The target is a eukaryotic EF-hand domain-containing protein, possibly a single domain of it. Its binding site is mostly helical, with a long hydrophobic surface bordered by charged and polar residues.

Target sequence: MGNKSSLLLQEEEIAQIQDETGFTPNQIERLYSRFTSLYRSDCGTLSREDFLRIPELAINTLGERIVNAFFNDGSGIDRVNFRQFMQVLARFRPIKKSKDNTLNSREQKLKFAFKMYDLDNDDMISRDELLAVLHMMVGANISEEQLTSIAERTILEADQNGDQTISFEEFCKALDRTDVEQKMSIRFLS

Starting binder, a 63-residue minibinder: MKTTLERLYEIGNSEEYSAEIVEELLESDSDDIAAKFFDYFINFLMALFDYDLEEFLEEEEEE

Structure prediction before any mutation:
């Protein structure tokens, strides 16, 4: 009988998280076990430092940006509880046509991807932010002139209002024909 | 089992992969480059993010 994690997570909390996210109680219990494995103190919440002690995130070129997604609700909160953790993960659940896909909608998936570019949280993607992402995606042996050309041409194409940045609407328009629902779904979260 | 470090090493040290991405983007028409760039980023994000999520969230495999 594995009662340790269930003693810390109430049935009412499980039901609420299930209602909000669509995860099954079994998935919630399993993910709670992983969540509790990360914190070093008895506080029941995670800091950015707790996340970044995960070796896989510490060495990931996008690791800091992935971690920031767990805190990026605009409230200035510096700790994440289990419910908030689950709400972020819910965005990557596959779309179910017969279900309410509130947290995992195309729009929510696109917002997550957009936030990975938006280093300054100004709701716009600049040339320099595109260039930074290009550097994360490609090796150091690629010409800076080529990368700059790609970034500038991307802005030129996507920027419909002439402000030399890419808004969320322009970002979504560019991905109009991309199957984001399928591409940003993680099957084991089904 | 490959670690996250081993997988990132394979991706980041693949000169062929980096060159393919850059070549395709440079060869794109002026009305197609943004879609390709954002699509490549989504692929890159999900390859790294899915791996990190799976490692962190990995449940015991049932045989």
């Amino acid at each position: 009988m594995g009662n340790k994690s269930s003693l810390l997570l109430q049935e009412e909390e499980i039901a609420q998280i299930q209602d909000e996210t669509g995860f099954t109680p079994n998935q919630i219990e399993r993910l709670y076990s992983r969540f509790t494995s990360l914190y070093r103190s008895d506080c029941g919440t995670l800091s950015r430092e707790d996340f970044l002690r995960i070796p896989e995130l510490a060495i990931n070129t996008l690791g800091e940006r992935i971690v920031n997604a767990f805190f990026n609700d605009g409230s200035g909160i510096d700790r994440v509880n289990f419910r908030q953790f689950m709400q972020v993960l819910a965005r990557f659940r596959p779309i179910k046509k017969s279900k309410d896909n509130t947290l995992n909608s195309r729009e929510q998936k696109l917002k997550f991807a957009f936030k990975m570019y938006d280093l300054d949280n100004d709701d716009m993607i600049s040339r320099d932010e595109l260039l930074a992402v290009l550097h994360m995606m490609v090796g150091a042996n690629i010409s800076e002139e080529q990368l700059t050309s790609i970034a500038e041409r991307t802005i030129l194409e996507a920027d419909q209002n002439g402000d030399q940045t890419i808004s969320f609407e322009e970002f979504c328009k560019a991905l109009d024909r991309t199957d984001v629902e399928q591409k940003m779904s993680i099957r084991f979260l089904s | 089992m490959k670690t996250t470090l081993e997988r990132l090493y394979e991706i980041g040290n693949s000169e062929e992969y980096s060159a393919e991405i850059v070549e395709e983007l440079l060869e794109s028409d002026s009305d197609d480059i943004a879609a390709k760039f954002f699509d490549y980023f989504i692929n890159f994000l999900m390859a790294l993010f899915d791996y990190d999520l799976e490692e962190f969230l990995e449940e015991e495999e049932e045989e």

The binder's third helix forms most of the interface, running from target E157 to target R34. All structures here are computed, and the binding outcomes are predictions drawn from them, not measurements. Each mutant carries substitutions in the binder and is compared with the reference, the best design so far.

## Mutant 1: positions 54 and 58

Are E to D at position 54 and E to Q at position 58 predicted to strengthen binding? No, it appears comparable, and the reference stays. The shorter D54 keeps only a glancing contact with target F188, and Q58 loses a marginal one with target R34. Neither contact seems to matter much.

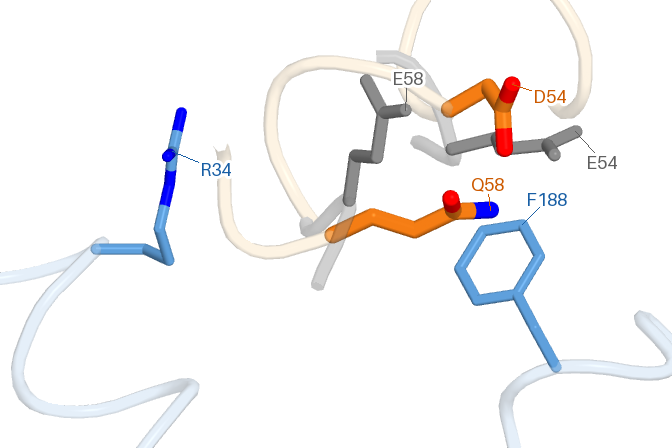
E to D at position 54 and E to Q at position 58, with old side chains gray, new ones orange, and target R34 and F188 blue. In every panel, a dashed line is a polar contact in that particular model; a bond that most other predictions lack is treated as absent in the text.

## Mutant 2: position 39

What does D to E at position 39 do? It leaves predicted binding about unchanged and is not kept. The longer acid retains the salt bridge to target K183 and reaches target T178, but elsewhere binder D52 loses its hydrogen bond to target N60.

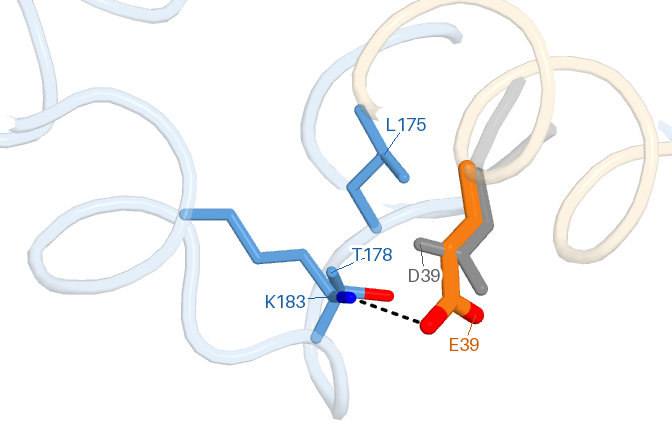
D to E at position 39, beside target L175, T178 and K183.

## Mutant 3: positions 32, 55 and 63

Is binding diminished by D to T at position 32, E to K at position 55 and E to Q at position 63? No, it is predicted to be enhanced, and this mutant becomes the reference. K55 still lies against target E56 but removes a pairing of like charges, a plausible source of the gain, though the substitutions are not tested separately. T32 keeps the backbone hydrogen bond to target E157, and position 63 has no lasting contact before or after.

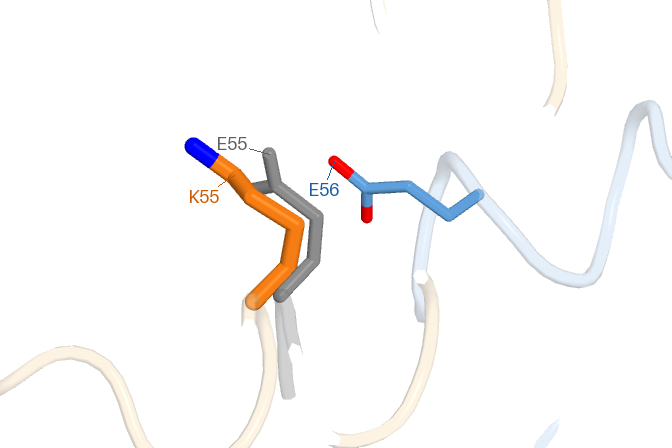
E to K at position 55, beside target E56.

## Mutant 4: position 34

Would A to D at position 34 mature affinity? No, predicted affinity erodes sharply, and A34 stays. The alanine nestles against target E157 and hydrogen-bonds to it through the backbone. The mutant cannot be placed reliably on the target, possibly because aspartate adds bulk and negative charge beside that glutamate.

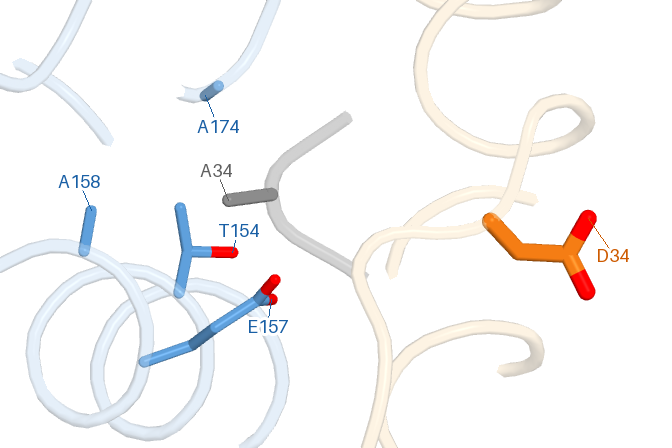
A to D at position 34, overlaid on the reference pose near target T154, E157, A158 and A174.

## Mutant 5: positions 37 and 55

Is the mutant with F to Y at position 37 and K to E at position 55 predicted to bind more strongly? No, it appears to bind far more weakly and is dropped. Its placement is uncertain, so any explanation is tentative. Tyrosine may bury a hydroxyl where F37 meets target L130, V133, L134 and M137, while E55 would restore the repulsion with target E56.

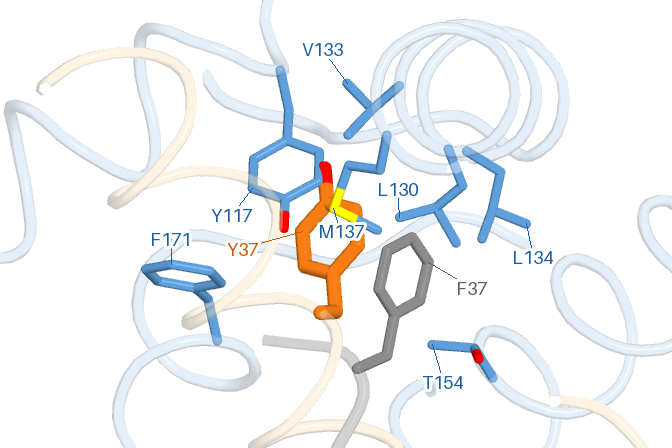
F to Y at position 37, overlaid on the reference pose among target Y117, L130, V133, L134 and M137.

## Mutant 6: position 57

What does L to K at position 57 do to binding? It impairs predicted binding, so L57 stays. Leucine rests against target L31 and F188, whereas lysine only grazes F188. Backbone hydrogen bonds to target R30 and R34 also disappear. This greasy patch probably suits a charged side chain poorly.

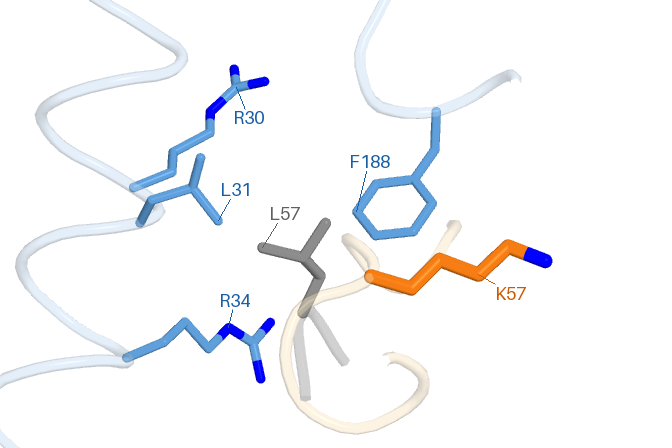
L to K at position 57, near target R30, L31, R34 and F188.

## Mutant 7: position 50

Is binding diminished by D to E at position 50? No, modelled binding is enhanced, and E50 joins the reference. Aspartate contacts target I186, while glutamate also reaches F188, so its extra methylene probably helps cover this nonpolar surface. Farther along, binder E59 gains a salt bridge to target R34.

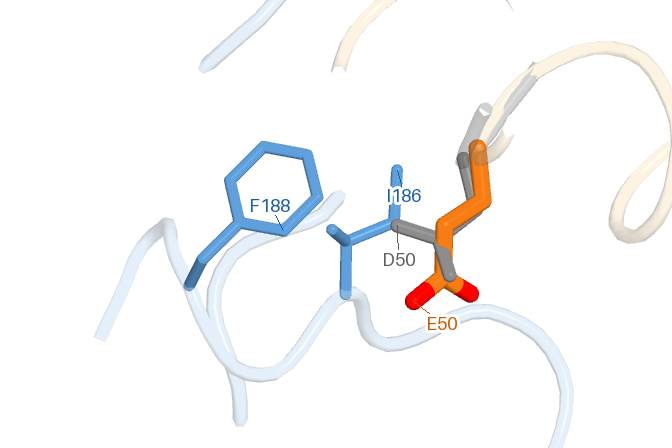
D to E at position 50, beside target I186 and F188.

## Mutant 8: positions 34, 37 and 50

Would A to P at position 34, F to W at position 37 and E to Q at position 50 mature affinity? No, predicted affinity erodes, and none is kept. Proline lacks an amide hydrogen, and binder positions 32 to 34 all lose their backbone hydrogen bonds to target E157. The bulkier W37 loses target V133 and I150, while Q50 leaves target F188 and only brushes I186. Any of these losses could contribute.

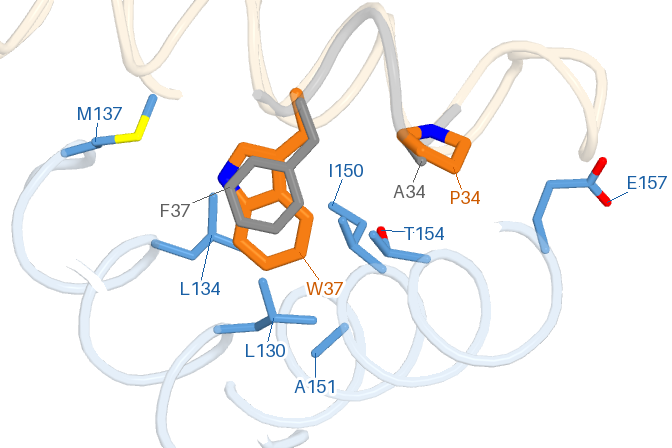
F to W at position 37 and A to P at position 34, near target L130, L134, M137, T154 and E157.

## Mutant 9: positions 37 and 60

Are F to A at position 37 and E to L at position 60 predicted to strengthen binding? No, it appears comparable, and the reference stands. A37 gives up most of phenylalanine's hydrophobic contact. L60 stays against target R34 and trades a hydrogen bond to target S33 for contact with R30. The contacts do not explain why losing the ring is tolerated.

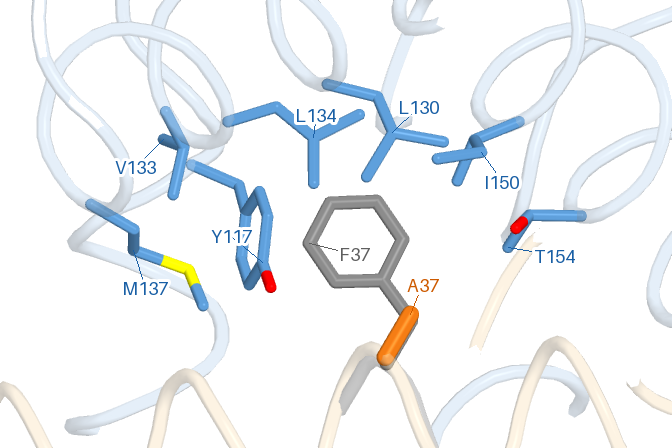
F to A at position 37, among target Y117, L130, L134, M137 and T154.

## Mutant 10: position 44

What does F to Y at position 44 do? Computed binding is about unchanged, so F44 stays. The ring still meets target L62, M136 and M137, and the hydroxyl adds hydrogen bonds to target T61 and the M136 backbone. These may only repay the cost of taking it out of water.

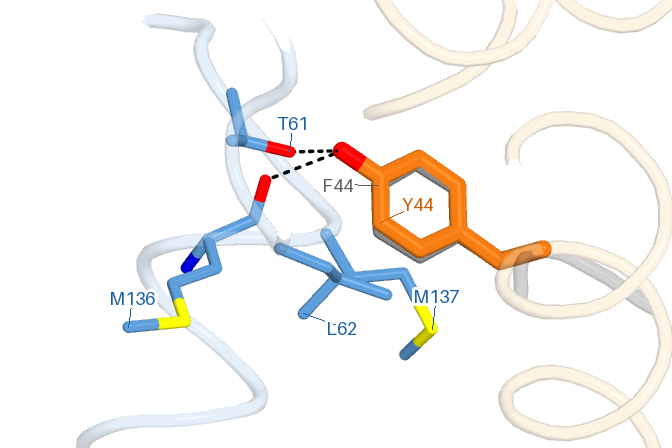
F to Y at position 44, among target T61, L62, M136 and M137.

## Mutant 11: positions 18 and 48

Is binding diminished by S to K at position 18 and L to N at position 48? No, it is predicted to improve, and both carry forward. K18 touches target V138 as serine does, while N48 loses target L62 and only skims N60. Elsewhere, binder I21 gains target V138 and binder F37 gains target Y117. The local contacts do not explain the gain, which may reflect a subtle reseating of the binder.

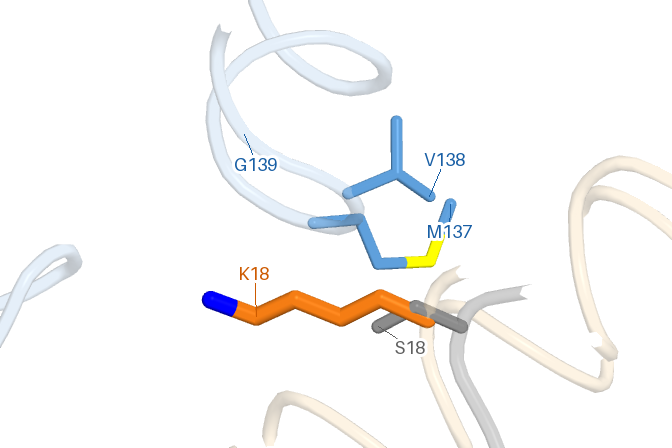
S to K at position 18, beside target M137, V138 and G139.

## Mutant 12: positions 22 and 39

Would V to K at position 22 and D to Q at position 39 mature affinity? No, predicted affinity stays flat, and neither is kept. K22 preserves contact with target V138 and I142 and adds a hydrogen bond to the N141 backbone. Q39 exchanges the salt bridge to target K183 for a hydrogen bond to T178. Gains and losses may cancel.

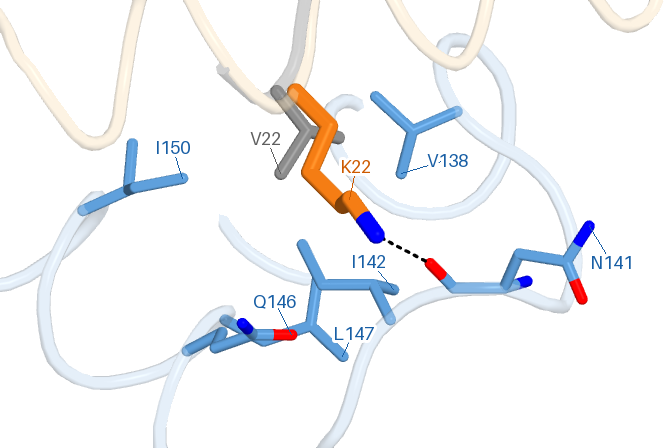
V to K at position 22, near target V138, N141 and I142.

## Mutant 13: position 52

Is the mutant with I in place of D, that is, D to I at position 52, predicted to bind more strongly? Yes, it appears to, and it becomes the reference. Isoleucine gives up aspartate's hydrogen bond to target N60 but lies against target E56, L57 and N60, while binder N48 now supplies a hydrogen bond to N60. Added hydrophobic contact and the removal of an acid beside target E56 probably both help.

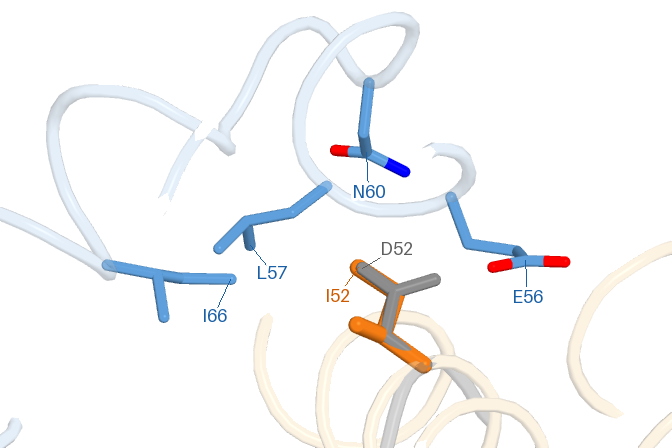
D to I at position 52, near target E56, L57, N60 and I66.

## Mutant 14: positions 37 and 56

What do F to S at position 37 and F to I at position 56 do? They leave predicted binding about the same and are not adopted. S37 makes only faint contact with the pocket that phenylalanine fills. I56 keeps target I54 and the backbone hydrogen bond to R34, and trades target L38 for L57 and F85, suggesting that this patch accepts different hydrophobic shapes.

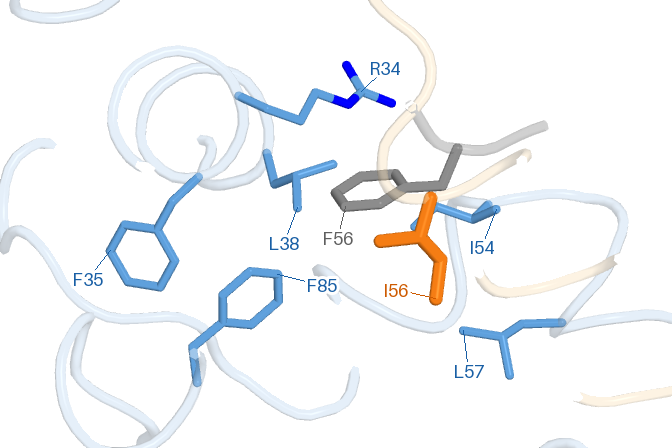
F to I at position 56, among target R34, L38, I54, L57 and F85.

## Mutant 15: positions 31 and 35

Is binding diminished by D to S at position 31 and A to R at position 35? No, predicted binding is undiminished but no better, so the reference stays. Position 31 only grazes target E157 either way. Like alanine, R35 merely brushes target A174 and L175, adding equally faint contact with E157 and T178. Both positions seem peripheral.

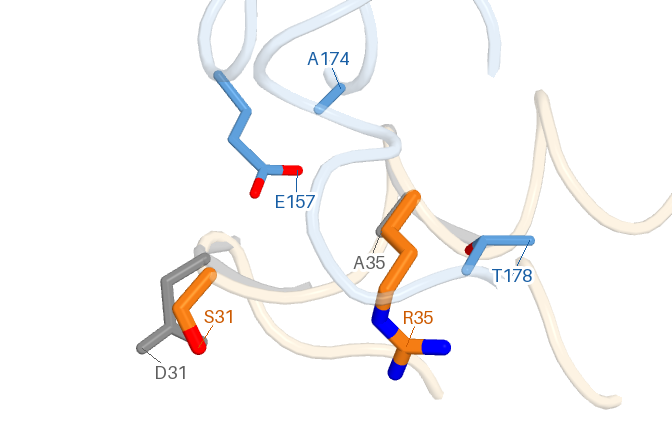
A to R at position 35 and D to S at position 31, near target E157, A174 and T178.

## What the predictions favor

The best design is mutant 13, which carries K18, T32, N48, E50, I52, K55 and Q63. It is predicted to bind far better than the starting binder, with a confidently modelled interface.

Final sequence: MKTTLERLYEIGNSEEYKAEIVEELLESDSDTIAAKFFDYFINFLMANFEYILEKFLEEEEEQ

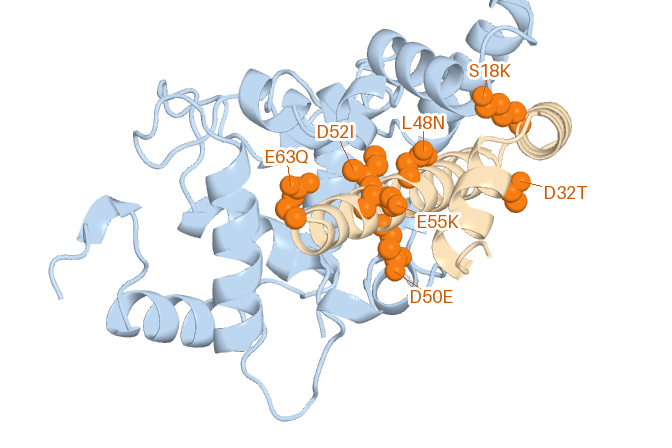
The final complex, with the target pale blue, the binder pale orange and side chains that differ from the start as orange spheres.

The predictions favor a long helix with a hydrophobic face. Binder F38, F41, I42, L45, M46, F49 and L53 form its core, although no mutant tests them. Alongside these, the models favor leucine at binder position 57 and accept F or Y at 44 and F or I at 56.

Along the binder's edges, they favor glutamate at 50 to reach target F188, and isoleucine at 52 beside target E56 and L57. Lysine at 55 and 18 and asparagine at 48 belong to favorable combinations, but their separate contributions are unknown.

The predictions argue against acids facing target E56 or E157, and against lysine at binder position 57. Position 34 seems to need a small, uncharged residue with a free backbone amide, such as alanine. Position 37 tolerates side chains smaller than phenylalanine in the combinations tried, whereas tyrosine and tryptophan appear only in combined mutants predicted to bind more weakly.